Recognition of the Obg OCT domain by an antibody Fv

The target is the OCT domain of the GTPase Obg from Clostridium kluyveri: KFIPEEKRFTYEIEKQGNVYVVKGSFVDRLLASINVNDANELRYFHKVLQNKGVMKQLIDMGIKDGDVVRLNDFEFDYIL

The starting binder is an antibody Fv: VH: EVTLKESGPALVKPTQTLTLTCTFSGFILLYPESGVGWIRQPPGKALEWLANINILDEKTYNPSLKNRLTISKDTSKNQVVLTMTNMDPVDTATYYCARVARHFIAVWGQGTMVTVSS VL: DIQMTQSPSSLSASVGDRVTITCLASEDISKYLAWYQQKPGKAPKLLIYAADRLESGVPSRFSGSGSGTDYTLTISSLQPEDFATYYCQQKYGGTITFGGGTKVEIK

The two are predicted to dock like this:
Amino acid sequence: KFIPEEKRFTYEIEKQGNVYVVKGSFVDRLLASINVNDANELRYFHKVLQNKGVMKQLIDMGIKDGDVVRLNDFEFDYIL
Amino acid sequence: EVTLKESGPALVKPTQTLTLTCTFSGFILLYPESGVGWIRQPPGKALEWLANINILDEKTYNPSLKNRLTISKDTSKNQVVLTMTNMDPVDTATYYCARVARHFIAVWGQGTMVTVSS
Amino acid sequence: DIQMTQSPSSLSASVGDRVTITCLASEDISKYLAWYQQKPGKAPKLLIYAADRLESGVPSRFSGSGSGTDYTLTISSLQPEDFATYYCQQKYGGTITFGGGTKVEIK
């Protein structure tokens, strides 16, 4: 299915207590494209999240060190 | 969603080496400051941390036990393995695998009881 | 190595009572302290991290406070399901240490 370029990198973040749920087709596609057990691919994954503004939006929403970020079927601990 | 499951022998004889495997899912080890670790608890006693390992294969051990412990991971199987040498009856405990965040233990496995006896 | 001294080792209280448990660190741990609840036969469960931040799903009657070396867990109105053993834990540096535990019994 074709997705216009301006919508390929959209996402929404919902705060549920100390858990921040990130939803969006680009996040799903990115996770599906990497080996989540490979440190270099995870570093790339993290860099993409930073470049697309996910980390900035989490900060703007009040995320603190130790809160949880959930993406699809995976989660990770937020670290400053 | 996050799961950690310990597996290994329920009974070990004194002097033998204990090998425990933790199989986990539902989380990614995005940062080196977090990892997978092991904690034990003798019956009726306090919790005692044993070891952690992170995505970069960096390892941290309880200093009082470090000469008996080895932690490793098999990233292809989502597994972390702990070995503890020269087991003694005082090592009888429930052993927990856990997701370790930067400053706390976020999620615990259900634990596996290991008895060290002749 | 950072030592954690937890007190009391046990206590009994009535439903509705305010309960406090203290944890003293042998050196400043900068609020890198967590509290766990453990019921008999079960794994510990995280209640509070970063000294005062409540984990999702934990009832609001639980709260944490403190800084430096002195930390407190408070249960504002004790409920029957709060019968458990509670542990504090520090991870300021690369190692982890736990307090000795506090067994809370409901009268």

Binder residues carry H: or L: for the heavy or light chain, target residues have no prefix, and numbering is sequential along each chain. All structures and binding outcomes here are computed predictions, with no measurements behind them.

The site has a hydrophobic side and an acidic side. On the first, H:Ile28, H:Leu30 and H:Tyr31 of CDR-H1 cover Val36, Leu42, Phe45, His46, Phe74 and Phe76, while the backbones of H:Gly26 and H:Ile28 hydrogen-bond to a target strand at Glu75. On the second, CDR-H3 pairs H:Arg99 with Glu75 and Asp77, and H:Arg102 with Asp65. The light chain meets Asn18, Lys64, Gly66 and Asp67.

Trial 1. H:I28L/H:F104H gives a predicted better binder than the starting design. H:Leu28 keeps the hydrophobic contacts and backbone hydrogen bond of the isoleucine and also reaches Leu42. In CDR-H3, H:His104 only grazes Gly66, against which the phenylalanine rested. This trial alone cannot divide the credit, and both replacements are carried forward.

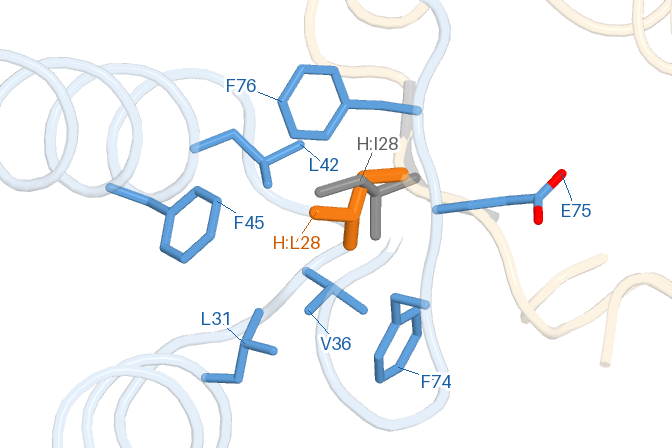
H:I28L near Val36, Leu42, Phe45 and Phe76, with the old side chain gray, the new one orange and target residues blue. The close-ups each come from a single predicted structure, whose polar contacts are dashed; the text follows the consensus of the predictions, so the two can differ.

Trial 2. Carrying H:L28I/H:A101G, the binder forms a predicted interaction that roughly matches that of the best design so far. H:Ile28 gives up Leu42, and glycine in CDR-H3 removes the methyl group that lay against Asp77. The salt bridge from L:Arg53 to Asp67 is lost, while H:Tyr31 gains contact with Asp77 and Tyr78. Neither replacement is kept.

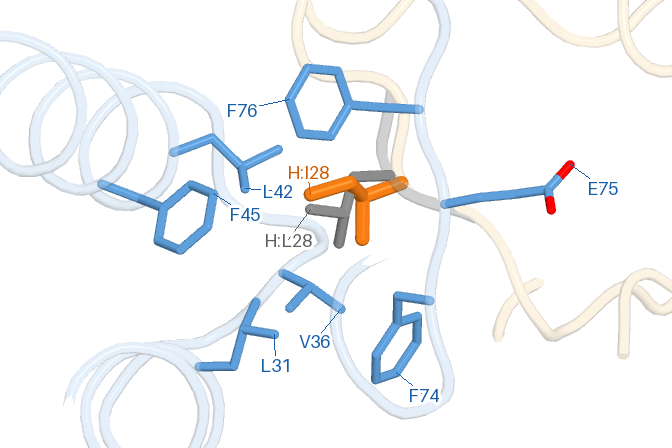
H:L28I with Val36, Leu42, Phe45, Phe74 and Phe76.

Trial 3. For H:G26V, the prediction is greatly weakened binding relative to the best design so far. The glycine hydrogen-bonds to the backbone of Glu75, whereas the variant cannot be placed reliably on the target. A β-branched side chain may disfavor the backbone shape that this pairing needs. Glycine stays.

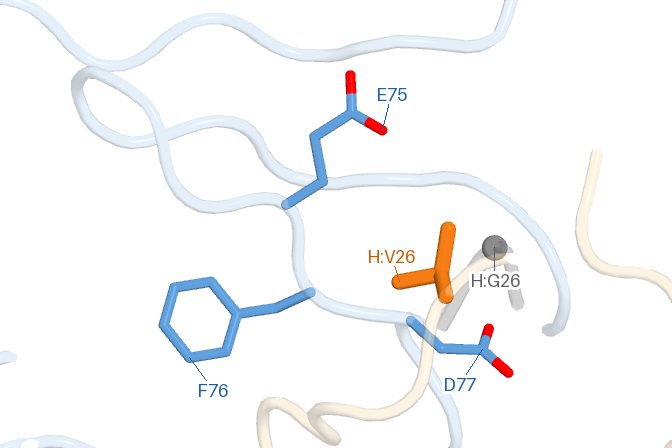
H:G26V with Glu75, Phe76 and Asp77, the old binder laid onto the new pose.

Trial 4. Compared with the best design so far, H:F27K/H:R99K ranks far lower for predicted binding. H:Phe27 lies against Glu75 and H:Arg99 bridges Glu75 and Asp77, but with the lysines no dependable complex emerges. Lysine retains arginine's charge without its broad guanidinium group, which may matter here, although the lost aromatic ring could equally be responsible. Both are discarded.

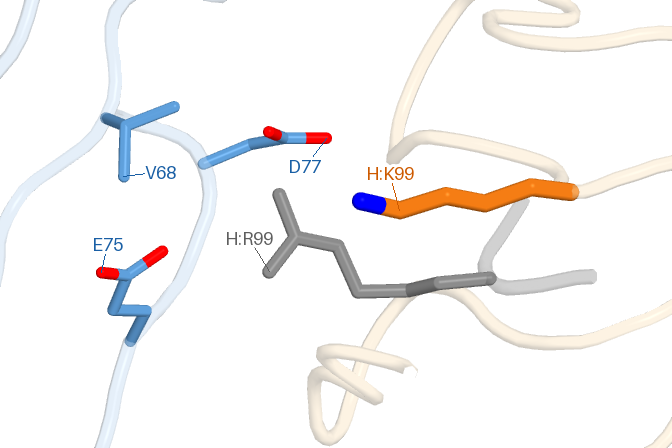
H:R99K with Val68, Glu75 and Asp77.

Trial 5. With H:L28I alone, computed binding strength is higher than for the best design so far. Isoleucine here touches the same residues as leucine, and L:Arg53 trades its Asp67 salt bridge for a hydrogen bond to the Asp65 backbone, so the contacts offer no clear explanation. The replacement is kept. The design now differs from the start only by H:F104H, which isolates that change as favorable. Comparison with trial 2 also suggests that H:A101G carries a cost.

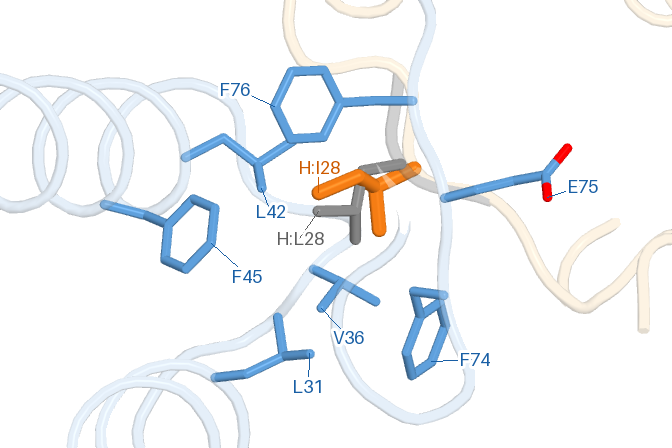
H:L28I among Leu31, Val36, Leu42, Phe45 and Phe76.

Trial 6. In the H:G26K/H:I28V variant, the binder's modelled hold on the target is weaker. The backbone bonds to Glu75 survive, and H:Lys26 reaches Asp73. The shorter H:Val28, however, retains only Leu42 among its hydrophobic partners, and H:Ile55 leaves Ala39 and Leu42. Poorer filling of the hydrophobic patch is a plausible cause, though the lysine may contribute. Neither is kept.

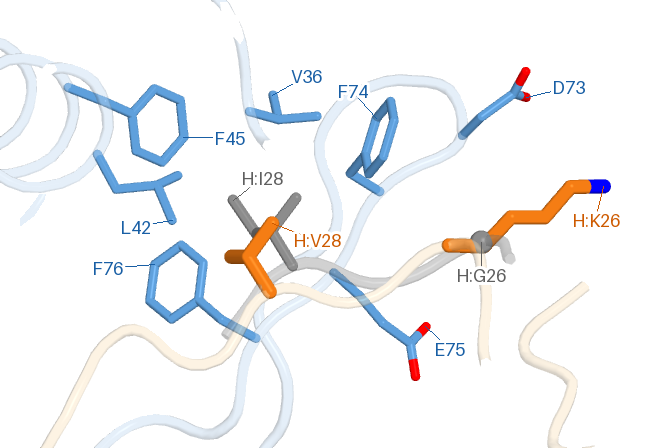
H:G26K/H:I28V with Leu42, Phe45, Asp73 and Glu75.

Trial 7. H:Y31N/H:R99N is expected to give a far poorer binder than the best design so far. H:Tyr31 hydrogen-bonds to His46 and spreads over Phe76, Tyr78 and Ile79, while H:Arg99 pairs with the acidic strand. Asparagine has neither the ring surface nor the charge for these roles, and either loss might explain why no trustworthy binding arrangement is found. The pair is dropped.

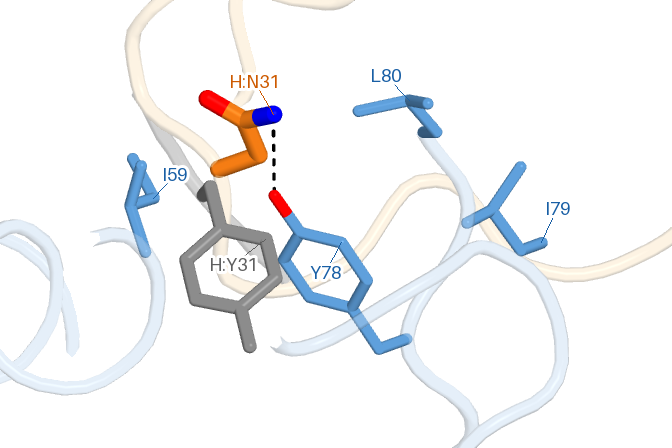
H:Y31N with Ile59, Tyr78, Ile79 and Leu80, the old binder superimposed on the new pose.

Trial 8. Carrying H:S34H, the binder forms a much weaker predicted interaction than the best design so far. The CDR-H1 serine just brushes Asp77, whereas histidine presses against Asp77 and Ile79. CDR-H3 gains contacts at Asp65, but H:His104 leaves Gly66 and L:Tyr49 no longer rests on Asn18. The larger ring may displace its neighbors from better positions. Serine stays.

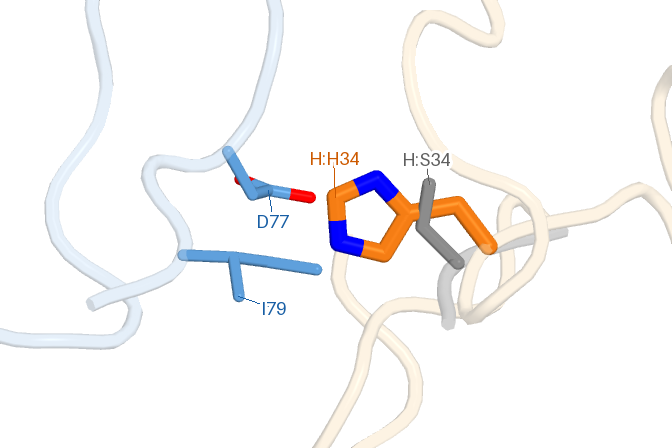
H:S34H beside Asp77 and Ile79.

Trial 9. For H:R99Y, the prediction is sharply weakened binding relative to the best design so far. Tyrosine touches Asp77 and hydrogen-bonds to its backbone, but the salt bridges to Glu75 and Asp77 disappear. This single replacement shows that the position matters in its own right, probably because a neutral ring cannot balance neighboring carboxylates as arginine does. It is not kept.

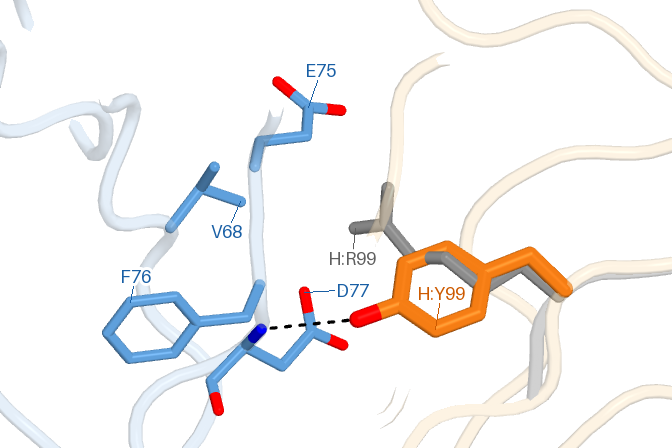
H:R99Y with Val68, Glu75, Phe76 and Asp77.

Trial 10. Set against the best design so far, H:H104S ranks far lower for computed binding. Histidine lies against Gly66 in the current complex, while serine finds no lasting partner. Farther off, H:Ile28 loses Phe45 and Phe76. Since histidine also outperforms phenylalanine, a compact polar ring may help to seat the whole binder. H:His104 remains.

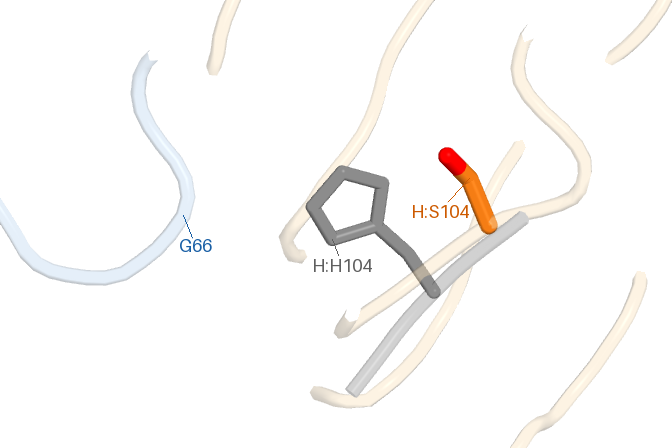
H:H104S beside Gly66.

Trial 11. Predicted binding strength for H:I28W/H:E33K is far lower than for the best design so far. H:Ile28 occupies the hydrophobic patch and H:Glu33 touches Ile79, but the variant's placement is too uncertain to assign new contacts. Tryptophan may be too bulky for the patch, or the charge reversal may disturb CDR-H1. Neither is adopted.

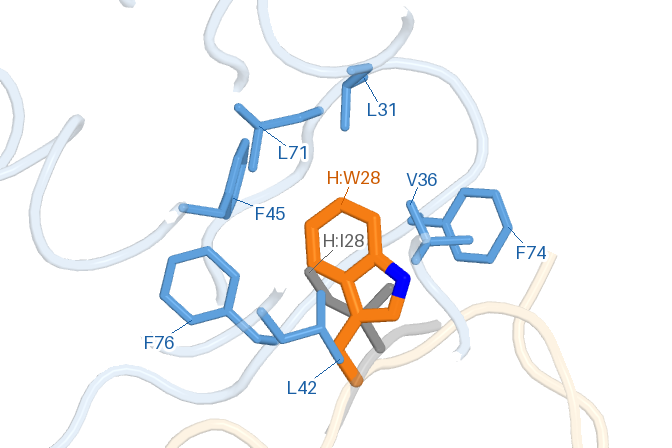
H:I28W with Leu31, Val36, Leu42, Phe45, Leu71 and Phe76.

Trial 12. In the H:V100H/L:Y49H variant, the binder's computed hold on the target is weaker. Position H:100 stays at the fringe of Asp77 with either side chain. The framework residue L:Tyr49 hydrogen-bonds to Asn18 and Asp67, whereas the shorter histidine keeps only the contact with Gly66. Those lost bonds offer a reason, though the replacements are not tested apart. Both are dropped.

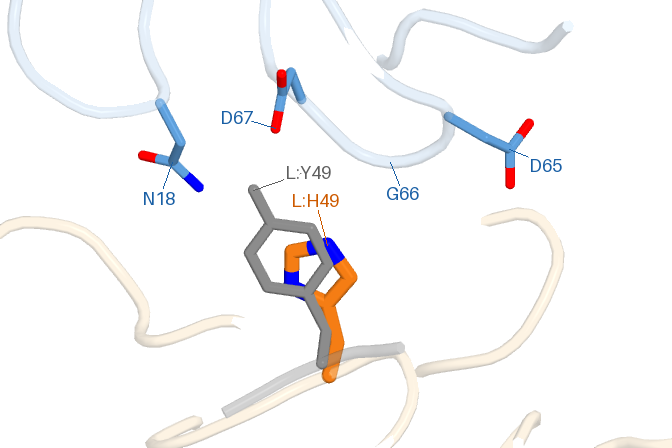
L:Y49H with Asn18, Asp65, Gly66 and Asp67.

Trial 13. H:Y31H/L:E55W yields a binder predicted to be much poorer than the best design so far. H:His31 retains Ile79 but loses His46, Phe76 and Tyr78, and nearby H:Ile28 withdraws from Phe45 and Phe76. In CDR-L2, tryptophan leans on Asn18 where glutamate made a hydrogen bond. A loosened CDR-H1 could account for the decline, as might the bulky tryptophan. Neither is kept.

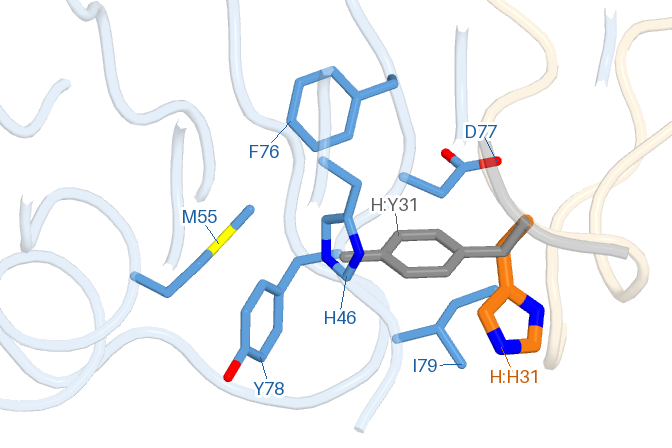
H:Y31H with His46, Phe76, Tyr78 and Ile79.

Trial 14. Carrying L:E55L, the binder forms a modelled interaction about as strong as that of the best design so far. Leucine cannot make the glutamate's hydrogen bond to Asn18, and L:Tyr49 loses its own bond to that residue. Hydrogen bonding to Asn18 therefore seems to contribute little, perhaps because water serves about as well. Glutamate is retained.

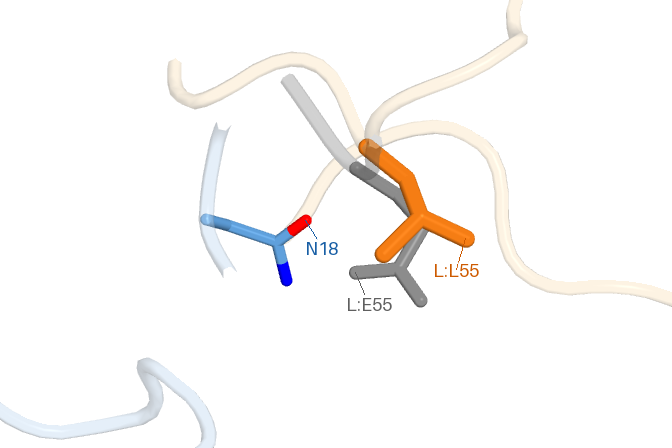
L:E55L beside Asn18.

Trial 15. For H:A101R/L:R53Q, the prediction is greatly weakened binding relative to the best design so far. H:Arg101 adds a salt bridge to Asp77, which alanine merely touched, while L:Gln53 loses the bond to the Asp65 backbone and most contact with Lys64. H:Ile28 slips from Phe45 and Phe76, and H:His104 from Gly66. The new ion pair apparently cannot offset these losses, whichever replacement causes them. Both are discarded.

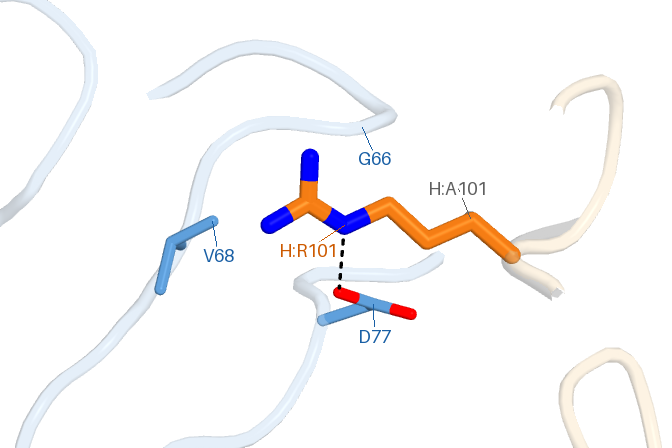
H:A101R with Gly66, Val68 and Asp77.

Trial 16. Compared with the best design so far, H:A106R ranks higher for predicted binding. This CDR-H3 alanine scarcely reaches Asp77. Arginine forms a salt bridge with it, lies along Val68 and hydrogen-bonds to the backbone of Gly66, with no contact lost elsewhere. The position seems to offer room for a long cationic side chain to approach the acidic surface. The replacement is carried forward.

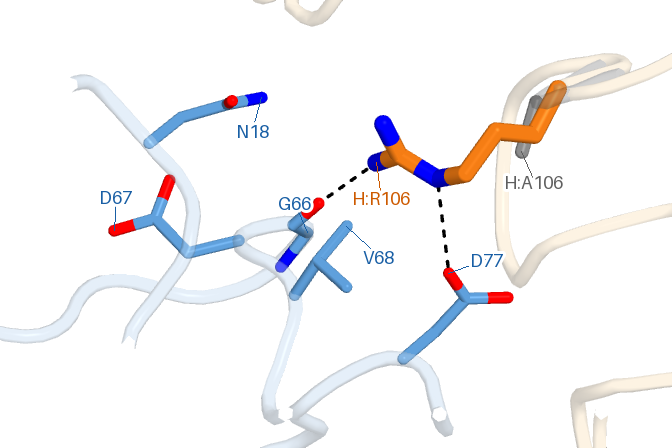
H:A106R with Gly66, Asp67, Val68 and Asp77.

Trial 17. Computed binding strength for H:I28L/H:G35A is slightly higher than for the best design so far. Leucine keeps the partners of isoleucine, H:35 has no stable target contact before or after, and L:Arg53 loses its bond to the Asp65 backbone. The contacts do not explain the gain. Alanine might stiffen the base of CDR-H1, but it is not tested alone. Both replacements are kept.

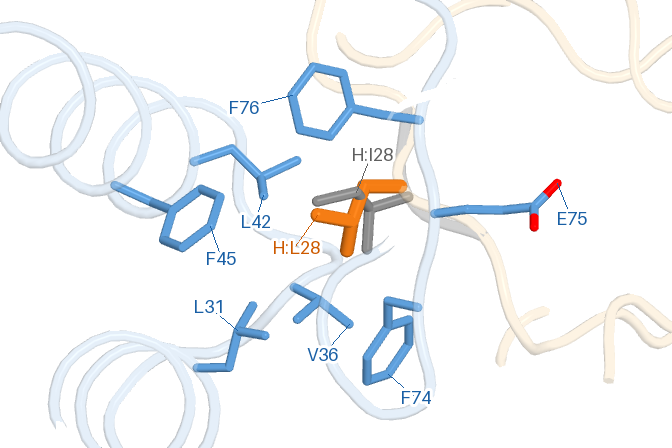
H:I28L with Val36, Leu42, Phe45, Phe74 and Phe76.

Trial 18. In the H:A101Y variant, the binder's predicted hold on the target is far weaker. Where alanine touches only Asp77, tyrosine adds hydrogen bonds to Asp65 and the backbones of Gly66 and Tyr78, and reaches Ile79. Yet H:Arg106 loses Val68, and H:Ile55 loses Asn37 and Leu42. The ring may act as a wedge, gaining local contacts at the expense of overall fit. Alanine stays.

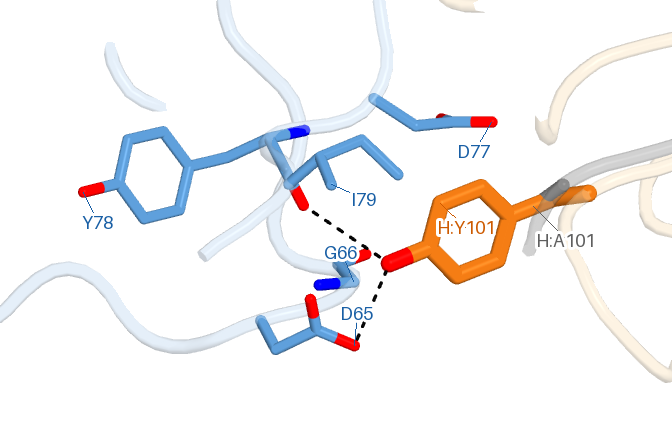
H:A101Y with Asp65, Gly66, Asp77, Tyr78 and Ile79.

Trial 19. H:S34A/L:E55D gives a binder expected to be on par with the best design so far. H:Ala34, small like serine, remains at the margin of Ile79, and L:Asp55 preserves the charge and the hydrogen bond to Asn18. H:His104 gains contact with Gly66 as H:Phe27 loses Glu75. These conservative replacements appear tolerated but are not adopted.

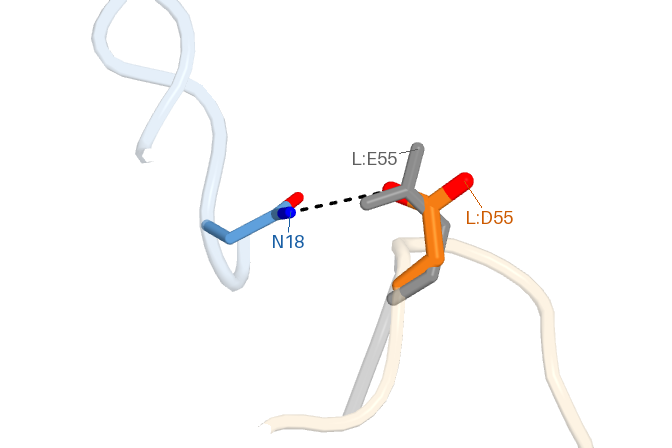
L:E55D beside Asn18.

The best design overall is that of trial 17, which carries H:I28L/H:G35A/H:F104H/H:A106R. It is predicted to bind far better than the start, and its interface is modelled with confidence.

Its sequence is: VH: EVTLKESGPALVKPTQTLTLTCTFSGFLLLYPESAVGWIRQPPGKALEWLANINILDEKTYNPSLKNRLTISKDTSKNQVVLTMTNMDPVDTATYYCARVARHHIRVWGQGTMVTVSS VL: DIQMTQSPSSLSASVGDRVTITCLASEDISKYLAWYQQKPGKAPKLLIYAADRLESGVPSRFSGSGSGTDYTLTISSLQPEDFATYYCQQKYGGTITFGGGTKVEIK

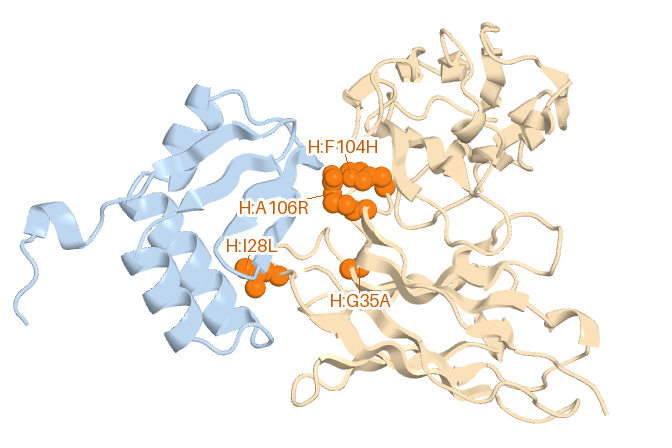
The final complex, with the target pale blue, the binder pale orange and the side chains that differ from the start as orange spheres.

On the hydrophobic side of this target, the predictions favor a loop that pairs its backbone with Glu75, with glycine at H:26 and leucine or isoleucine at H:28 to cover Val36, Leu42, Phe45, Phe74 and Phe76. Tyrosine at H:31 extends that cover to His46 and Ile79. Variants with valine or tryptophan at H:28, or a smaller residue at H:31, fare worse, although each also carries a second replacement.

On the acidic side, they favor arginine at H:99 and H:106, converging on Asp77, and histidine at H:104. In the light chain, tyrosine at L:49 appears worth keeping, while L:55 tolerates some variation. The predictions prefer small residues next to Asp77, with serine or alanine at H:34 and alanine at H:101. They argue against bulk at either position, where added local contacts come with losses elsewhere in the interface.